# Substitutions in a minibinder against an ester cyclase

The target was an ester cyclase from an Acidimicrobiaceae bacterium.

Target sequence: MTDKRSKPNVERLYECLTDGRYEEARTFLHPDYHSNTQPYETSADALFEEVEAIKQAMTSLKRETILTMVDGDMEVILQRVEGIDPSSGDTVAYRSADFFRKAGDGRFIEHWDAITFDGDDLFDSIEL

Starting binder, the first reference: MSKELARRILENAELTPEEKLLALLVLFDRMEPSSDVTDELYEELWDVVADFIRKGREELEAQQ

Here is the predicted structure of the unmutated complex.
Amino acid sequence: MTDKRSKPNVERLYECLTDGRYEEARTFLHPDYHSNTQPYETSADALFEEVEAIKQAMTSLKRETILTMVDGDMEVILQRVEGIDPSSGDTVAYRSADFFRKAGDGRFIEHWDAITFDGDDLFDSIEL
Amino acid sequence: MSKELARRILENAELTPEEKLLALLVLFDRMEPSSDVTDELYEELWDVVADFIRKGREELEAQQ
């Protein structure tokens, strides 16, 4: 029996998403799950569709956790995501920061995120 | 709460400046509109983040 208490739920969620275990991923998500950043991500199924699209655009997809933070009802994960663009054979990688708010039952109900691709200059892209 | 998350991000020596910026941008997206954060507090936190962005740009320019 695996000791699941050693991992934050947000890390377990992303393992499920990476592996395509969407019914297990759904158990971490509130029925009213939605993103406040991505207007089309209005449900768990919409999230799963987007993850599938990413996996098709980046084959052999891998995630590496950079940082996980838990603070009250918030779980935060920073990751490096890497894969292969199947049309060119090139490595594609990005970093993501993802914030999730837990509902009273401990399931994720709100999500905010941002990404930056390797090679982009995030500092130059921000207007003050 | 949001101030504590910002502090933990900024103080994490294992994050690159770009990783810190990425997380801070999401933190600010989450804060808005906040029932727990006044407009004045939001602007004070943004001033800290804006200063961090300017310093990061200066370091990148210095590296050429």

All structures and binding outcomes here were computed by a predictive model, and none was measured.

## 1. L22→F, R57→I

Predicted affinity fell sharply with L22→F and R57→I. In the reference, L22 on binder helix 2 lay against target strand residues R95 to A97 and A114 to T116, as well as L122. R57 on helix 3 hydrogen-bonded to the target backbone at F123 and I126. The variant could not be placed reliably, so crowding by the ring and loss of those bonds were only possible explanations.

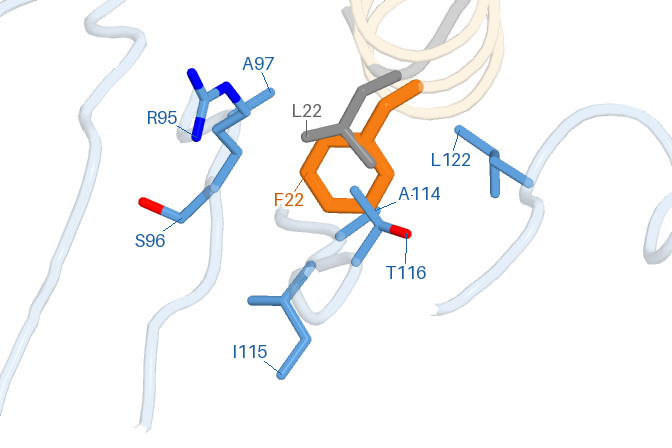
L22→F overlaid on the reference pose near target R95, A97 and T116, with the old side chain gray, the new one orange and target residues blue. Dashes in these pictures mark polar contacts in a single prediction; a bond that most other predictions lack is treated as absent in the text.

## 2. P33→E

The binder with P33→E was predicted to be a far stronger hit and became the reference. P33, on helix 2, had made no consistent contact, whereas E33 rested against target N36 and W112. Binder D29 lost its hydrogen bond to target T37. The gain may have come from the new contacts, from relieving the helix of a proline, or both.

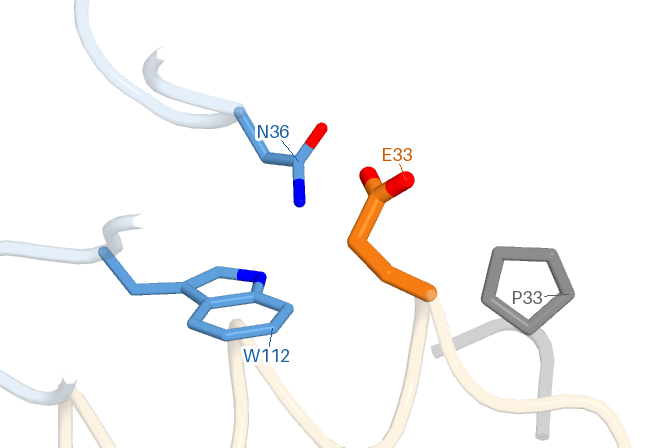
P33→E beside target N36 and W112.

## 3. M1→V, W46→S, L60→E

Together, M1→V, W46→S and L60→E hindered modelled binding and were dropped. At the binder's N-terminus, V1 kept the contact with target M74 but lost D71. On helix 3, serine gave up the contact W46 had made with target L128, while position 60 stayed peripheral. Lost packing plausibly outweighed a new contact between binder L5 and target M74 and the return of the hydrogen bond to target T37.

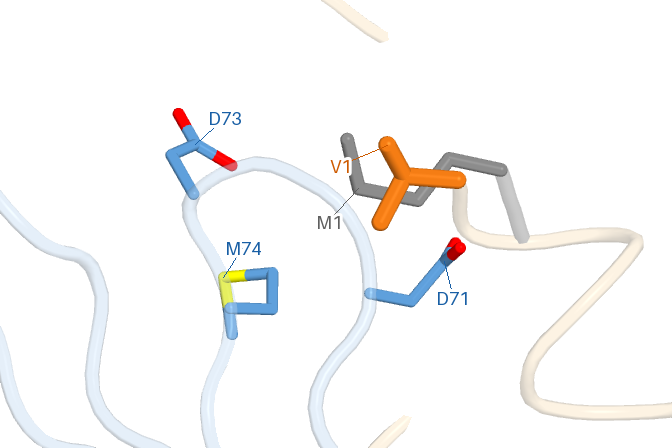
M1→V beside target D71, D73 and M74.

## 4. W46→Y, G56→V

Computed affinity improved with W46→Y and G56→V, and both helix 3 substitutions were carried forward. Y46 preserved the aromatic contact with target L128, and V56 settled against target F123, which glycine had only grazed. Binder L21 and V49 also picked up target I126 and L128, respectively. Fuller coverage of this hydrophobic patch was a likely cause, though neither substitution was tested alone.

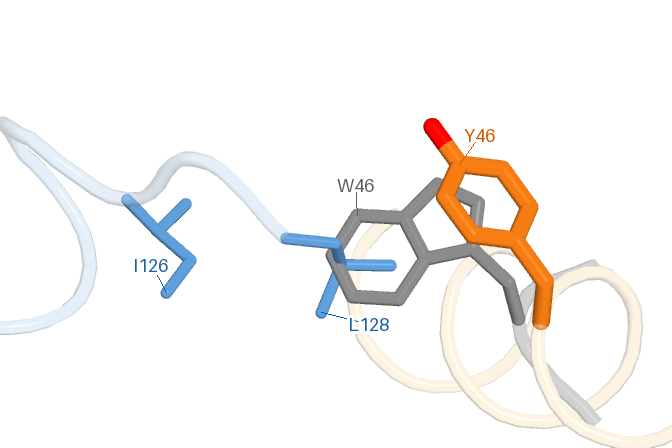
W46→Y beside target I126 and L128.

## 5. E18→D, F28→L, R30→F

The variant with E18→D, F28→L and R30→F, all on helix 2, was a stronger predicted hit and became the reference. D18 kept target F123 but lost L122, and the previously uninvolved position 28 now brushed target L128. F30 met target M74 and W112 as arginine had, perhaps suiting them better as an uncharged ring. Binder E33, whose contact varied between models, regained target W112, while binder L21 lost target I126 and L25 lost target L122. No single substitution could be credited.

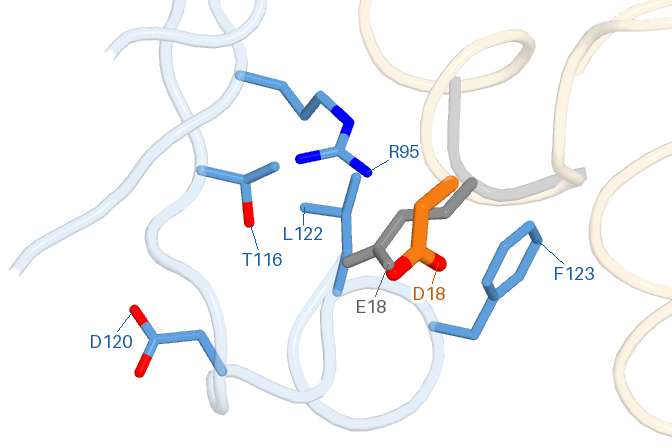
E18→D beside target R95, D120, L122 and F123.

## 6. L21→A, A23→V, Y46→Q

Combining L21→A, A23→V and Y46→Q greatly hindered predicted binding. On helix 2, A21 retained target F123 but no longer reached L122, and V23 pressed against target L78 and F99, where alanine had only skimmed the strands. Q46 lost both the packing and the backbone hydrogen bond to target L128, and binder F52 lost target F123. Thinner hydrophobic coverage or crowding at position 23 could have been responsible.

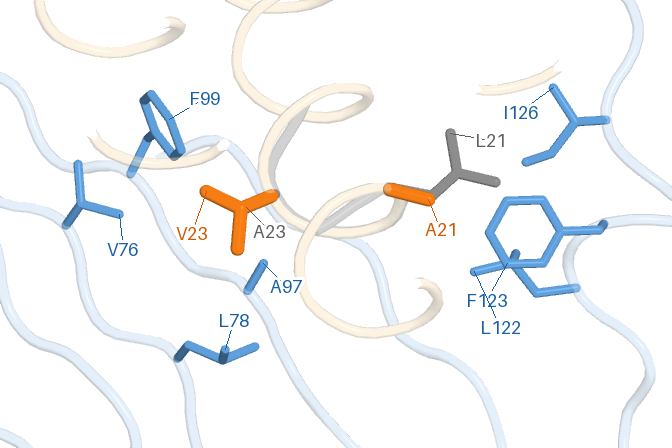
L21→A and A23→V beside target L78, F99, L122 and F123.

## 7. L22→Y, A23→F

Modelled affinity was severely compromised by L22→Y and A23→F. Y22 hydrogen-bonded to the target backbone at A114 and I115 but lost leucine's contacts with target S96 and A97. F23 reached target I66, L78 and A97, while binder E33 lost target W112. Two adjacent rings may have been too bulky for helix 2 to seat well on the strands.

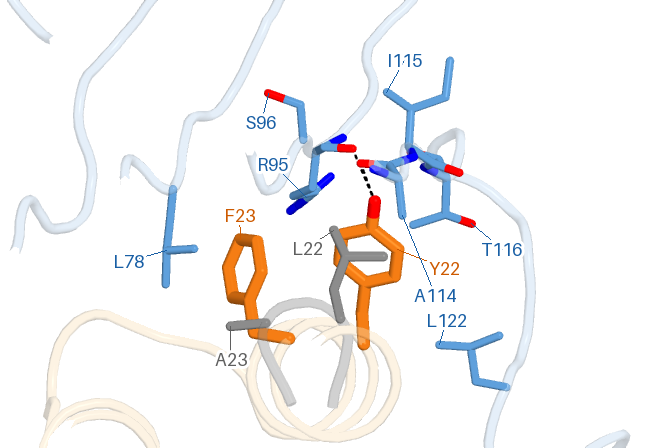
L22→Y and A23→F beside target L78, R95, A114 and I115.

## 8. L21→F, A23→W

The binder carrying L21→F and A23→W was predicted to be far weaker than the reference. F21 added target I126 to L122 and F123, and W23 spread over target V76, I77, L78, A97 and F99. However, binder L25 lost target I126, and Y46 lost its hydrogen bond to target L128. The larger side chains seemed to gain their contacts at the expense of the existing fit.

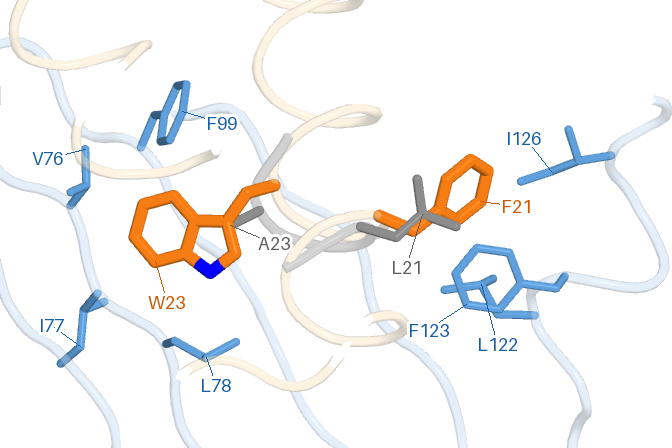
A23→W and L21→F beside target V76, L78, F99, F123 and I126.

## 9. L5→F, L21→F, L25→V

For this binder, L5→F, L21→F and L25→V strongly hindered computed binding. F5, on helix 1, added target M74 and V76 to M69 and D71. F21 again reached target I126, but the shorter V25 on helix 2 lost that residue, as did binder I53. Binder V49 also lost target L128. This suggested disturbed packing around the target's C-terminal tail, and valine's modest helix propensity may have contributed.

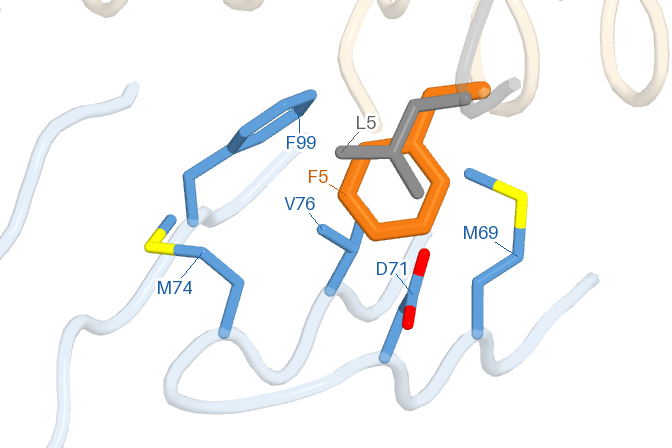
L5→F beside target M69, D71, M74 and V76.

## 10. D29→E

Predicted affinity was essentially unaltered by D29→E, so the reference stood. D29, on helix 2, had only brushed target W112. The longer glutamate lay against it and target T37, hydrogen-bonding to the latter, while binder E33 exchanged packing on target W112 for a hydrogen bond. Polar contacts must compete with water, which may explain the lack of a net gain.

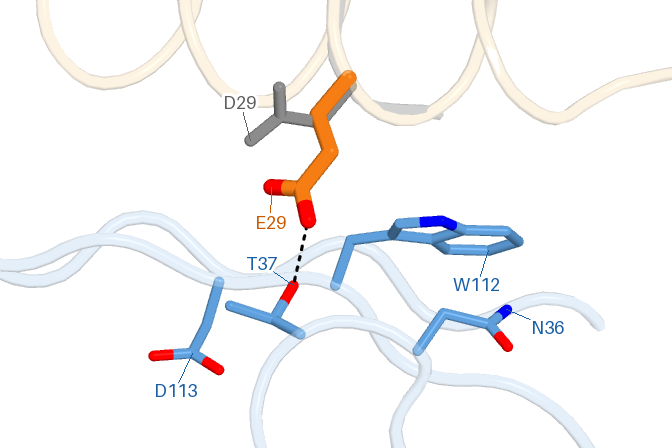
D29→E beside target N36, T37 and W112.

## 11. R8→Q, A23→I, V56→M

The variant with R8→Q, A23→I and V56→M was a much weaker predicted hit. On helix 1, Q8 kept little of arginine's contact with target M69, and L5 lost target D71. I23 met target L78, and M56 stayed on target F123. Enlarging A23 had again accompanied a large decline, although the loosening of helix 1 offered another explanation.

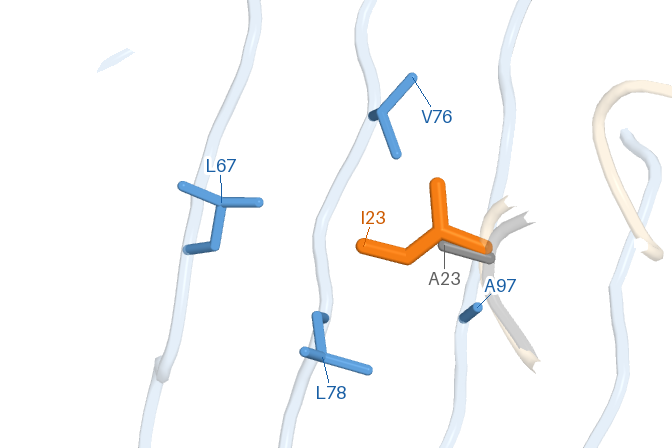
A23→I beside target L67, V76, L78 and A97.

## 12. E19→W, F30→W

In the model, E19→W with F30→W was roughly neutral for binding, and neither was kept. E19, on helix 2, had contacted target I66, L78 and R95, forming a salt bridge with R95. W19 lost the bridge but kept those neighbours and added target Q79 and R80. W30 occupied phenylalanine's place on target M74 and W112. Both sites appeared to have room for a large ring, though opposing effects could have cancelled.

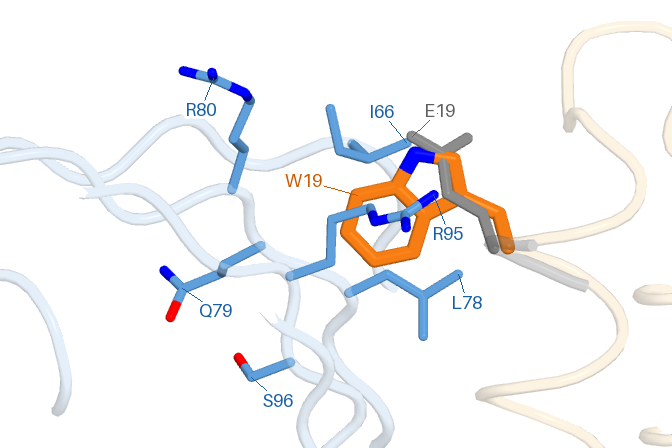
E19→W beside target I66, L78, Q79, R80 and R95.

## 13. L15→Y

Expected affinity dropped steeply with L15→Y. L15, in the loop between binder helices 1 and 2, had rested on target L67. The variant gave no dependable bound structure, so contacts could not explain the decline, but it belonged to this substitution alone. A larger ring with a polar tip may have fitted poorly against the target or upset the loop.

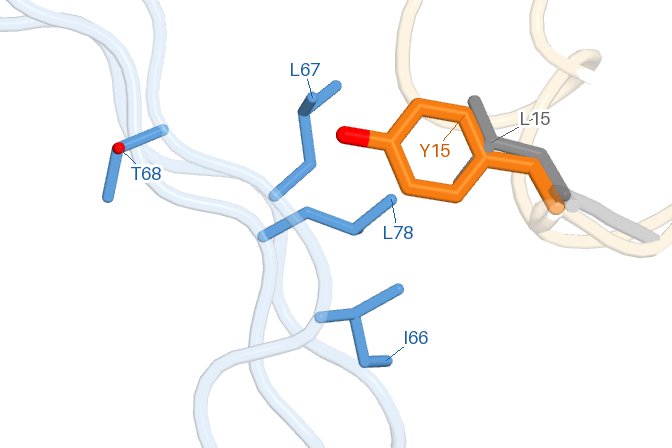
L15→Y overlaid on the reference pose near target I66, L67, T68 and L78.

## 14. T16→I, E19→D, L22→D

The binder with T16→I, E19→D and L22→D was computed to be far weaker, and its placement was uncertain. Loop residue T16 had made no lasting contact, while E19 had paired with target R95 and L22 had nestled against the target's strands. Burying a carboxylate in place of leucine is generally costly, which made L22→D the most likely cause, though it was not isolated.

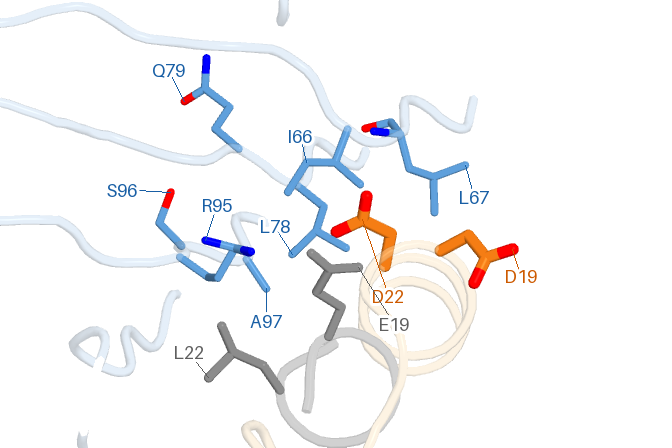
L22→D and E19→D overlaid on the reference pose near target I66, L78, R95 and A97.

## 15. L22→D, R57→K

Pairing L22→D with R57→K severely hindered predicted binding, again without a reliable pose. Aspartate probably could not replace leucine's nonpolar contact with target A97 and A114. Lysine kept the charge at binder position 57 but lacks arginine's branched hydrogen-bonding group, so the bonds to the target backbone at F123 and I126 may also have suffered.

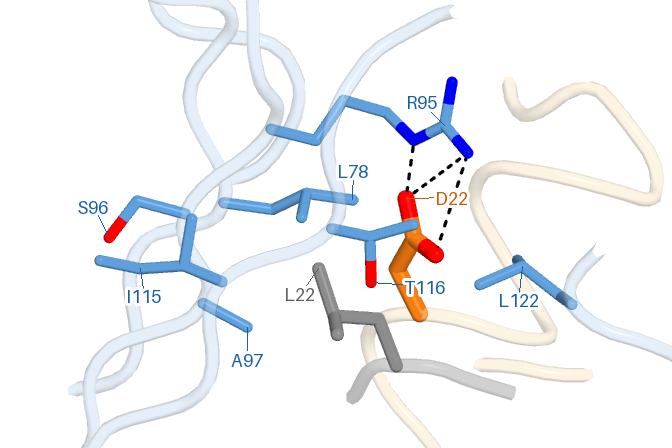
L22→D beside target R95, S96, A97 and T116.

## 16. L22→E, L25→E, R57→V

Computed affinity was heavily compromised by L22→E, L25→E and R57→V, and no trustworthy complex emerged. Charges replaced the leucines that had covered the target's strands and I126, and a valine side chain could not reproduce the hydrogen bonds of binder R57. Any of these changes might have accounted for the decline.

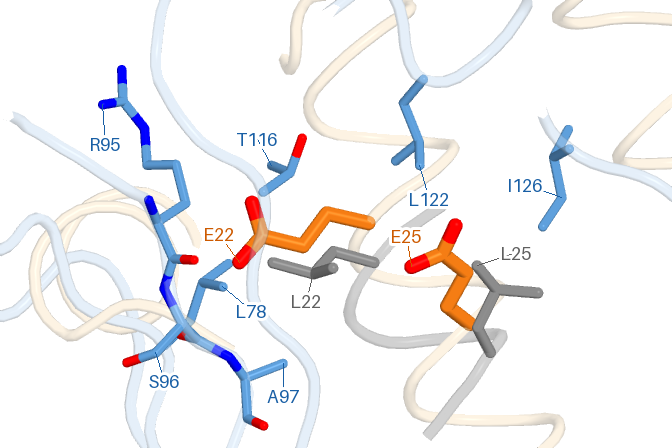
L22→E and L25→E overlaid on the reference pose near target R95, A97, L122 and I126.

## 17. E4→N, R8→V, L21→Y

The variant with E4→N, R8→V and L21→Y was a far weaker hit in the prediction. On helix 1, N4 remained marginal to target D71 and V8 still met target M69. Y21 added target I126 to L122 and F123, as phenylalanine had. Binder M1 lost target D71 and M74, and E19 lost target L78. A ring at position 21 may have shifted the binder, but the local contacts did not explain so large a drop.

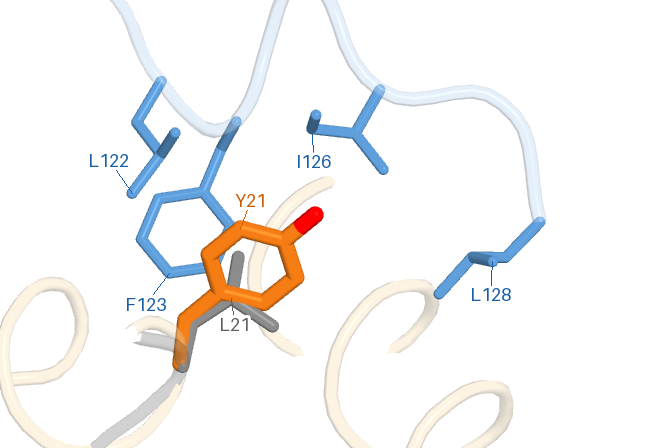
L21→Y beside target L122, F123, I126 and L128.

## 18. E19→S

For this binder, E19→S was predicted to be about neutral and was not adopted. Serine gave up the salt bridge to target R95 and the packing on target I66, L78 and R95, but hydrogen-bonded to that arginine. Binder D18 left target F123 and formed its own salt bridge with target R95, which may have compensated.

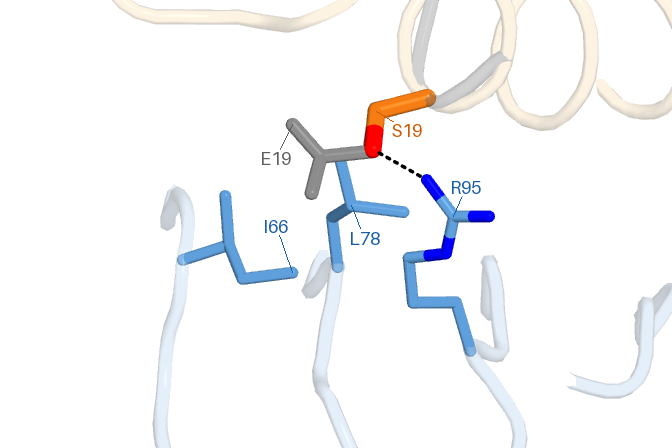
E19→S beside target I66, L78 and R95.

## The best design and what the predictions favored

Variant 5 ranked best overall, with predicted binding far better than the start and a confidently modelled interface. It carried E18→D, F28→L, R30→F, P33→E, W46→Y and G56→V.

Final sequence: MSKELARRILENAELTPDEKLLALLVLLDFMEESSDVTDELYEELYDVVADFIRKVREELEAQQ

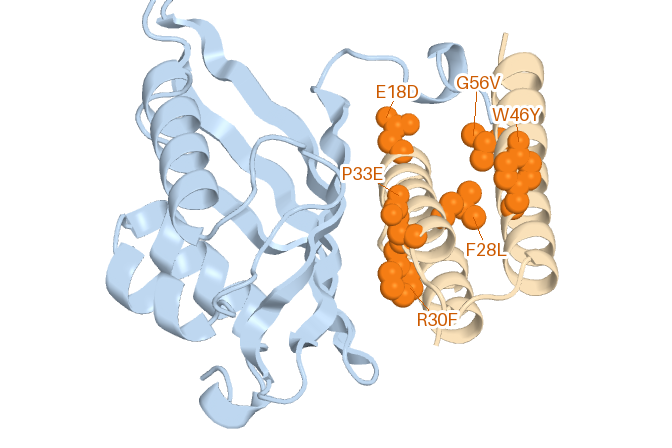
The final complex, with the target pale blue, the binder pale orange and side chains that differ from the start as orange spheres.

The predictions favored a close-fitting, mostly nonpolar helix 2. Binder L22, V26 and L27 lay on the target's strands, with a small alanine at 23, while L21 and L25 covered target L122, F123 and I126. On helix 3, Y46, V49, F52, I53 and V56 gathered around target F123, I126 and L128, and R57 bonded to the nearby backbone. Binder L5, R8 and I9 covered target M69, and L15 covered target L67.

Glutamate in place of proline at binder position 33 was the only gain traced to a single substitution. Tyrosine at 46, valine at 56 and phenylalanine at 30 were favored as parts of combinations. Position 19 tolerated serine or, alongside W30, tryptophan, and position 29 accepted either acidic residue.

The predictions disfavored tyrosine at binder position 15 and every variant that enlarged A23, put a ring or an acid at 22, or replaced L21, L25 or R57, although only the first was tested alone. Extra contacts from bulkier residues often accompanied weaker predicted binding, so the modelled preference at the core was for nonpolar side chains sized to fit.